Biochemist: Our starting design is a nanobody against a DUF192 domain-containing protein from a Clostridiales bacterium.

Target: MNIPREPLARALTENDEVLFNRVIIAHSFWQKLFGLLPYPPLQPGEAMLLPYTRRVHTFGMRFHIDVGYLDKEGRLLYVETLPPQRLGSFLRAAAHVLEAPKGSLENLPPRSRILFAPLQGETTPRETKSQTGSGVASR

Nanobody, numbered sequentially: QVQLQESGGGLVQPGGSLRLSCAASGSTFGILYTGWYRQPPGKQREWVATIYRNGLINYADSVKGRFAISRDNAKNTVYLQMNDLKPEDTAVYYCNAQVGDVQSWGQGTQVTVSS

Predicted complex (target, then binder):
């Protein structure tokens, strides 16, 4: 599976159907370590991909997430919903982890191949929890 | 390796019910999920339902509310209860299981829904 080098991507099926409009690609050690903690809760259509990662956690989180475990070809091998304050499963066959809103992986068949296409020209990561958007929204 | 054996297929009238079984043998501790696919006549195989090792269950939209997947861990068997069967449910039903990065498939069992 080709992992975009960009910070943001769209997740697609093999049939070019959109699964997630905005996926944060966690490229750095710190992004992988902290996962979703520095960010606001995921909205519908948002997700985080943790490339080259077999395990995740929800310590410090206040909400449930869906966790999808992908093989090296981007096929969905396993799904679980993690409550806050838990360590995710370890799967030797997993190569990447996708974190998504609870319920968002519910109807996806096993071994669905998920493709990540970089968002055009986008290099700015999603804002952290401390970010205000009021000045930007006024332009 | 895991071996899978389906059973419970047959002929049934519309509105009827069947229960399929998928018995797993061999190295079953490594199973990540067990599920059902079906191949209608002249069509490609399509996903029906999955039960993951952690108990999470997912269904295809076309069968939600009519089909129920369940598992008996003591017997290493996964069941598909099919209710309110319709002619479009006619297919060969296949059980599969994922162990690590390898899939295992059963031989298939025929389900025919006809008047």

How does it sit?

Structural biologist: The structures and outcomes here are computed, and no binding has been measured. In CDR1, Leu32 meets target Leu91, and Tyr33 lies against target Leu77, Pro110 and Arg111. CDR2 covers target Tyr78 and Val79 on a strand and reaches Glu106 and Pro110 in a loop. Framework Trp47 rests on target Pro109 and Pro110, while CDR3 touches target Leu77 and Arg111.

Biochemist: What about the replacements p.Tyr52Phe and p.Gln103Asp?

Structural biologist: Tyr52 contacts target Tyr78, and Gln103 target Arg111. This variant is predicted to bind far worse. It cannot be placed reliably, so the effects of the missing hydroxyl and added charge remain unclear.

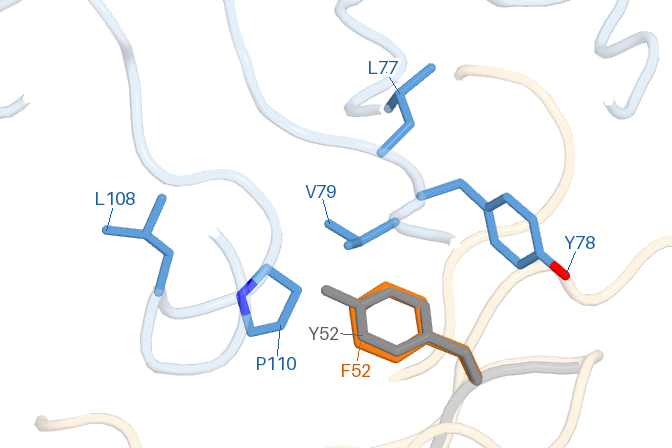
The p.Tyr52Phe site, with the old side chain gray, the new one orange, and target residues including Tyr78 and Val79 blue. Each close-up shows one of several predicted models, with close polar atoms joined by dashes; the text counts only contacts that most of the models share.

Biochemist: And p.Leu32Arg with p.Tyr33Leu?

Structural biologist: The original pair covers target Leu91, Leu77, Pro110 and Arg111. Affinity is expected to fall sharply, and the pose is uncertain. Adding charge and removing a ring may suit this largely nonpolar patch poorly.

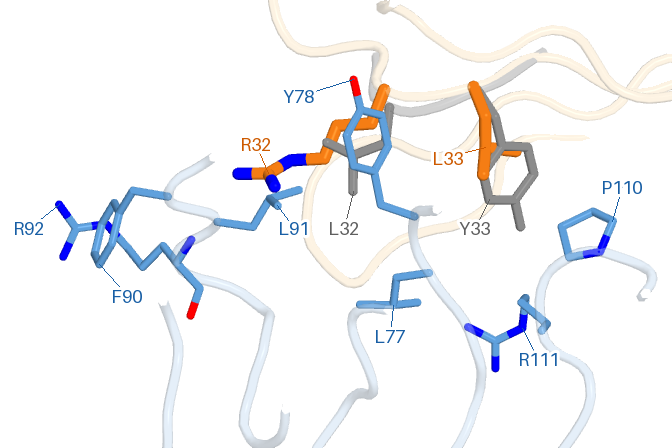
The p.Leu32Arg and p.Tyr33Leu variant, overlaid on the earlier pose near target Leu91 and Pro110.

Biochemist: How do p.Tyr33Glu and p.Arg53Met fare?

Structural biologist: Tyr33 spans target Leu77, Pro110 and Arg111, and Arg53 leans on target Tyr78. The pair is predicted to be very damaging. No dependable arrangement emerges; perhaps glutamate cannot replace an aromatic surface, even with an arginine nearby.

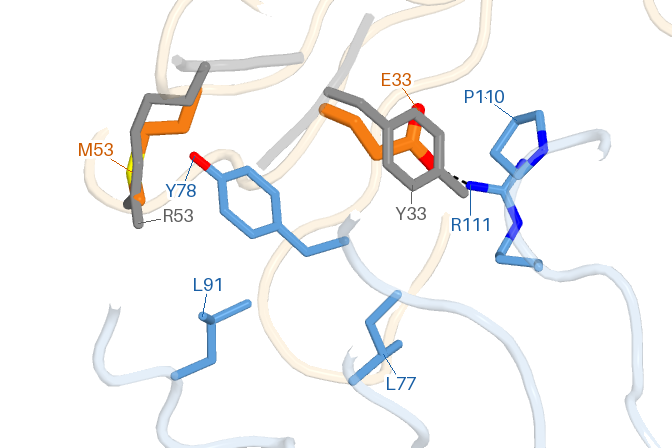
The p.Tyr33Glu and p.Arg53Met sites with target Tyr78, Pro110 and Arg111.

Biochemist: What happens with p.Leu32Phe and p.Asp101Asn?

Structural biologist: Leu32 meets target Leu91, while Asp101 in CDR3 grazes target Ala93. Predicted binding is much worse, with no settled orientation. Either the extra bulk or the lost charge could be responsible.

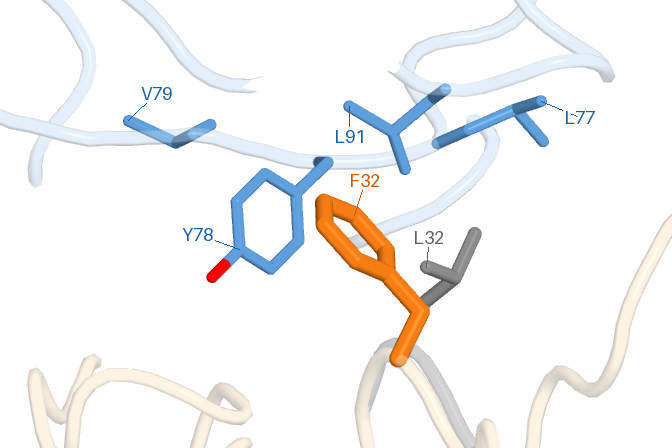
The p.Leu32Phe replacement, overlaid on the earlier pose near target Tyr78 and Leu91.

Biochemist: And p.Leu32Ile with p.Leu56Pro?

Structural biologist: These leucines touch target Leu91 and Val79, respectively. The replacements are expected to reduce affinity greatly. The interface is unresolved, though proline might distort CDR2, and isoleucine's branching might fit poorly.

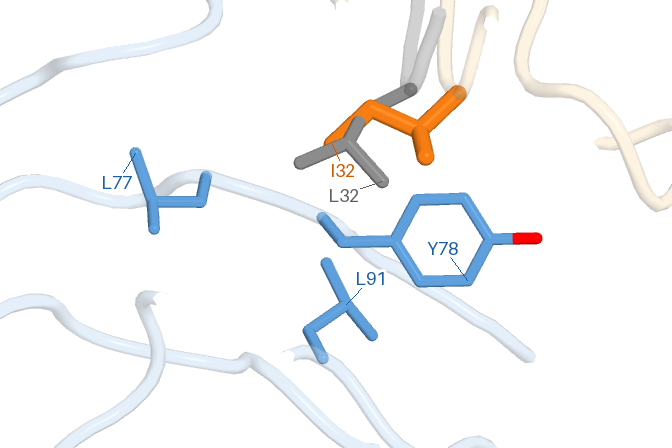
The p.Leu32Ile site with target Leu77, Tyr78 and Leu91.

Biochemist: What of p.Tyr59Gly and p.Gly100Lys?

Structural biologist: Tyr59 in CDR2 has no lasting target contact, and Gly100 in CDR3 brushes target Leu77 and Ala93. The variant is predicted to bind far worse and has no reliable placement. Contacts explain little here; adding or removing glycine may alter loop shape.

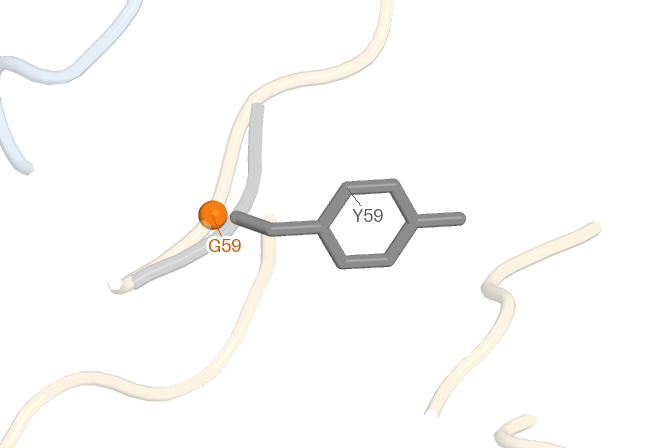
The p.Tyr59Gly replacement, overlaid on the earlier pose, with no target residue close enough to draw.

Biochemist: How about p.Tyr33Arg with p.Thr50His?

Structural biologist: Both original residues touch target Pro110, with Tyr33 also reaching target Leu77 and Arg111. The change is predicted to be severely damaging, leaving the pose in doubt. Arginine might repel target Arg111, or histidine might crowd the proline.

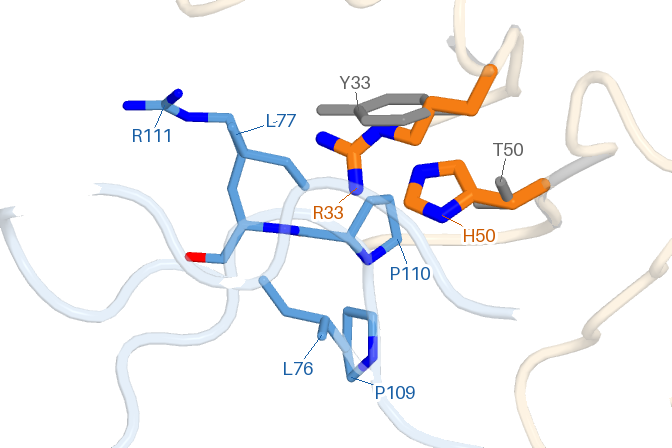
The p.Tyr33Arg and p.Thr50His variant, overlaid on the earlier pose near target Pro110 and Arg111.

Biochemist: And p.Gln98Asp with p.Val102Thr?

Structural biologist: Both are in CDR3, where Gln98 rests against target Leu77 and Val102 has no regular partner. This variant is predicted to bind far better than the start and becomes the working design. Asp98 forms a salt bridge with target Arg111, Trp47 gains contact with target Leu108, and Thr102 stays off the interface. The charge pairing is a plausible reason, although the replacements come together.

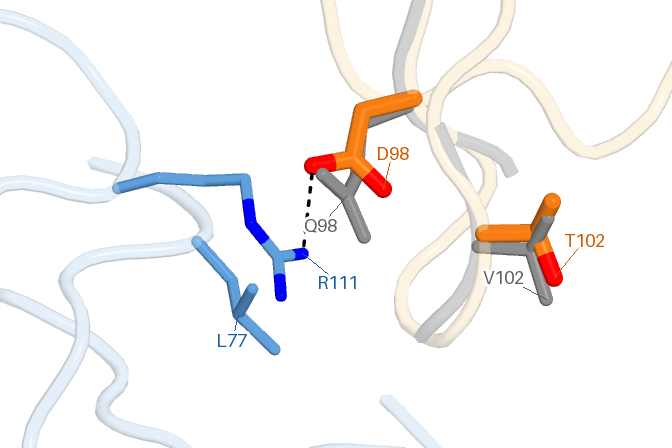
The p.Gln98Asp and p.Val102Thr sites with target Leu77 and Arg111.

Biochemist: From there, what do p.Tyr59Leu and p.Asp98Ser do?

Structural biologist: Tyr59 now skims target Glu106 and Asn107, and Asp98 holds the salt bridge. Affinity is expected to drop steeply. Leu59 keeps the faint contacts, while Ser98, Tyr33 and the Asp101 backbone hydrogen-bond to target Arg111. Asn58 gains a bond to the target Leu105 backbone, but Tyr33 leaves target Leu77. The added hydrogen bonds may be poor substitutes for paired charges.

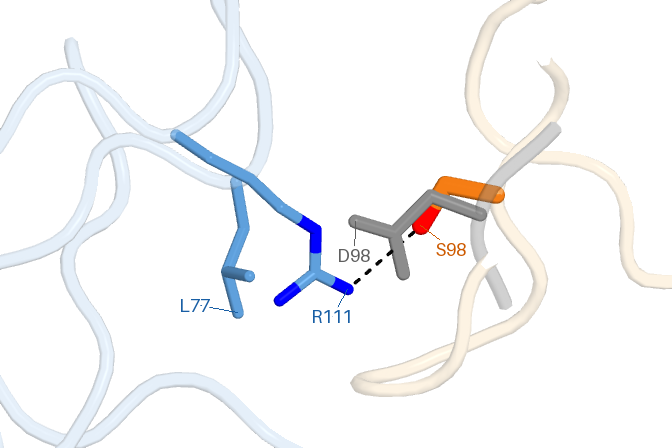
The p.Asp98Ser site with target Leu77 and Arg111.

Biochemist: What about p.Tyr33Phe and p.Gly100Ala?

Structural biologist: Tyr33 contacts target Leu77 and Pro110; Gly100 lightly touches target Leu77, Ala93 and Arg111. Binding is predicted to be much worse. Phe33 keeps target Pro110 and trades Leu77 for Arg111, while Ala100 makes no consistent contact. The tyrosine hydroxyl or glycine's flexibility may matter.

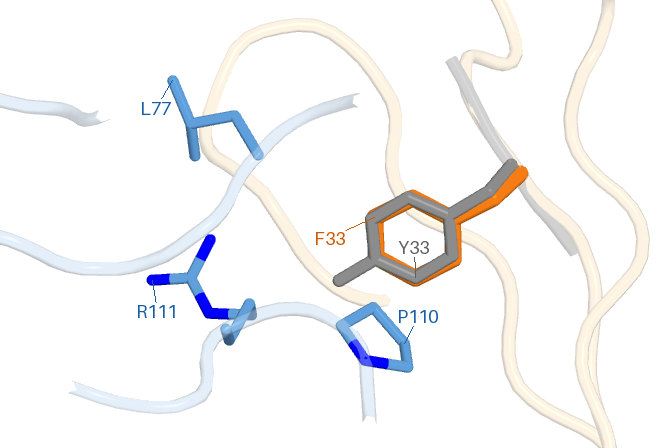
The p.Tyr33Phe site with target Leu77, Pro110 and Arg111.

Biochemist: And p.Asn54Gly with p.Val99Ser?

Structural biologist: Asn54 in CDR2 lies against target Tyr78, hydrogen-bonds to it through backbone and side chain, and bonds to the target Val79 backbone. Val99 in CDR3 has no persistent contact. The pair is expected to enhance affinity and joins the working design.

Gly54 keeps only its backbone bond to target Tyr78, and Ser99 remains unengaged. Leu56 gains target Glu80, while Tyr33 loses target Leu77 and Asn58 its bond to the target Glu106 backbone. These contacts do not readily explain the gain; glycine may let the turn settle more comfortably.

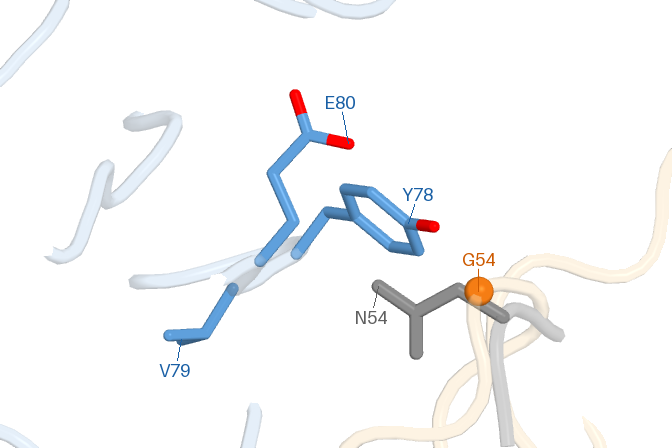
The p.Asn54Gly site with target Tyr78, Val79 and Glu80.

Biochemist: How do p.Tyr33Phe and p.Asn58Asp compare with that?

Structural biologist: Tyr33 sits on target Pro110, and Asn58 in CDR2 against target Glu106. The combination is predicted to be highly damaging. The pose shifts: Phe33 touches target Leu77 and Pro110, Asp58 bonds to the backbone of target Asn107 and Leu108, and framework Lys64 loses its hydrogen bond to target Asn107. Asp58 remains beside target Glu106, so repulsion may contribute, as may the missing hydroxyl.

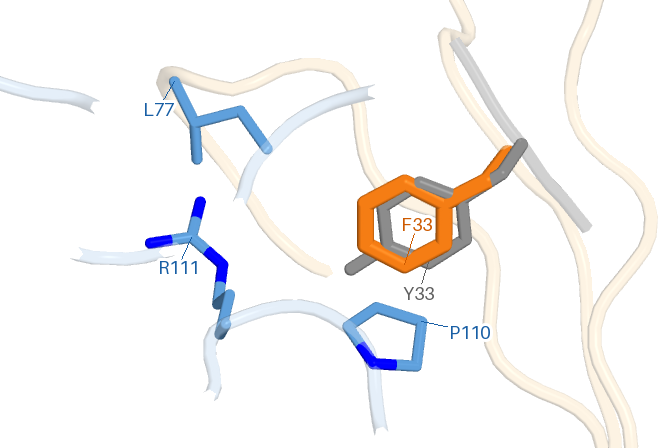
The p.Tyr33Phe replacement beside target Leu77, Pro110 and Arg111.

Biochemist: What happens with p.Tyr52Ser and p.Asp98Ile?

Structural biologist: Tyr52 covers target Tyr78 and Val79, and Asp98 pairs with target Arg111. A large loss of affinity is expected. No trustworthy pose remains, plausibly because an aromatic contact and the salt bridge disappear together.

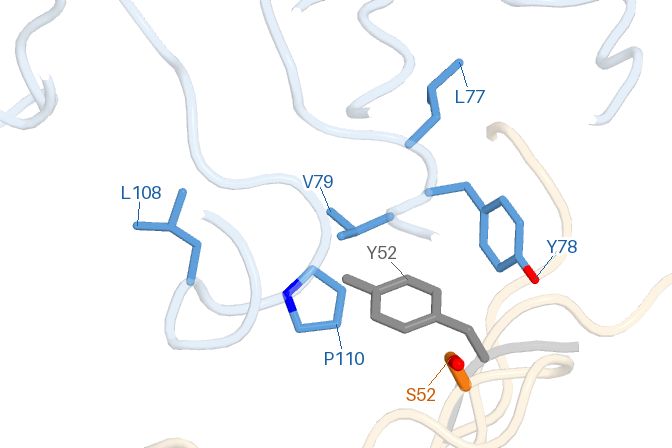
The p.Tyr52Ser site with target Tyr78 and Val79.

Biochemist: And p.Tyr33Phe with p.Tyr52Leu?

Structural biologist: Tyr33 meets target Pro110, and Tyr52 target Tyr78 and Val79. This variant is predicted to bind far worse. Its placement is uncertain, but hydrophobicity alone may not replace what the tyrosines offer.

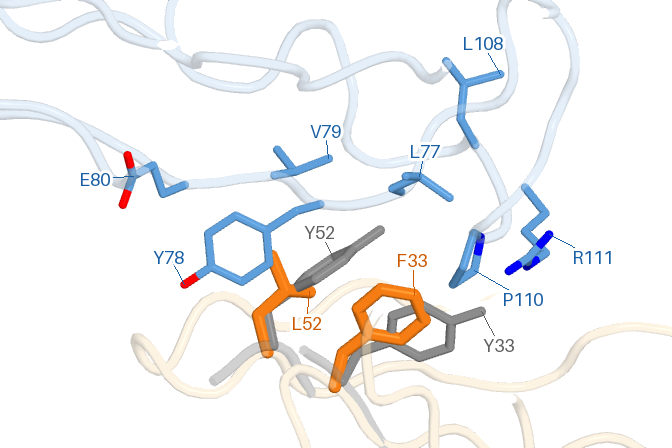
The p.Tyr33Phe and p.Tyr52Leu variant, overlaid on the earlier pose near target Tyr78, Val79 and Pro110.

Biochemist: What about p.Leu32Lys and p.Tyr33Ile?

Structural biologist: Leu32 touches target Tyr78 and Leu91, and Tyr33 target Pro110. The pair is expected to reduce affinity sharply. Lys32 keeps both contacts and Ile33 reaches target Tyr78 and Pro110, but Lys64 loses its salt bridge with target Glu106. That loss, the missing ring or charge near a nonpolar patch could each contribute.

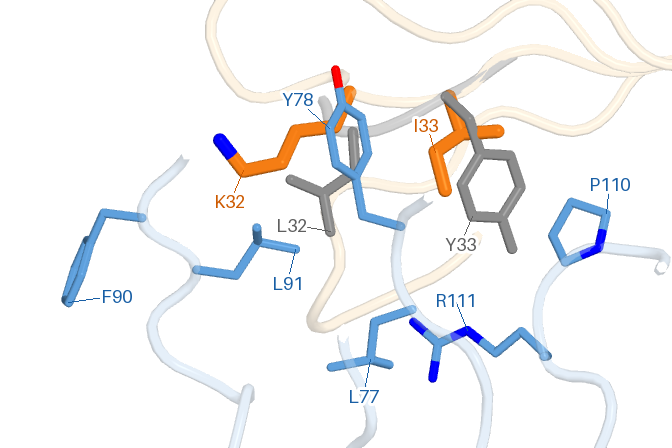
The p.Leu32Lys and p.Tyr33Ile sites with target Tyr78, Leu91 and Pro110.

Biochemist: Which design comes out best overall?

Structural biologist: The one carrying p.Asn54Gly, p.Gln98Asp, p.Val99Ser and p.Val102Thr. It is predicted to bind far better than the start, with a confidently modelled interface.

Its sequence: QVQLQESGGGLVQPGGSLRLSCAASGSTFGILYTGWYRQPPGKQREWVATIYRGGLINYADSVKGRFAISRDNAKNTVYLQMNDLKPEDTAVYYCNADSGDTQSWGQGTQVTVSS

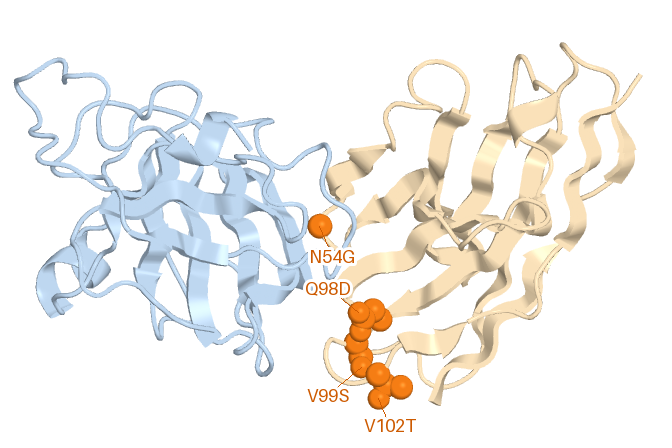
The final complex, with the target pale blue, the binder pale orange and side chains differing from the start as orange spheres.

Biochemist: So what does this target want from a binder?

Structural biologist: The predictions favor complementary charges at the target loop: binder Asp98 opposite Arg111, and binder Lys64 opposite Glu106. They favor aromatic Tyr33 and Trp47, alongside Thr50, around target Pro110, and nonpolar Leu32 against target Leu91. Along the strand bearing target Tyr78 and Val79, they favor Tyr52, Arg53 and Leu56, with glycine sufficient at binder position 54 for a backbone hydrogen bond.

They disfavor variants that replace binder Leu32, Tyr33 or Tyr52, even conservatively, remove the charge of Asp98, or put an acid at position 58 beside target Glu106. Because every variant pairs replacements, these individual preferences remain inferences.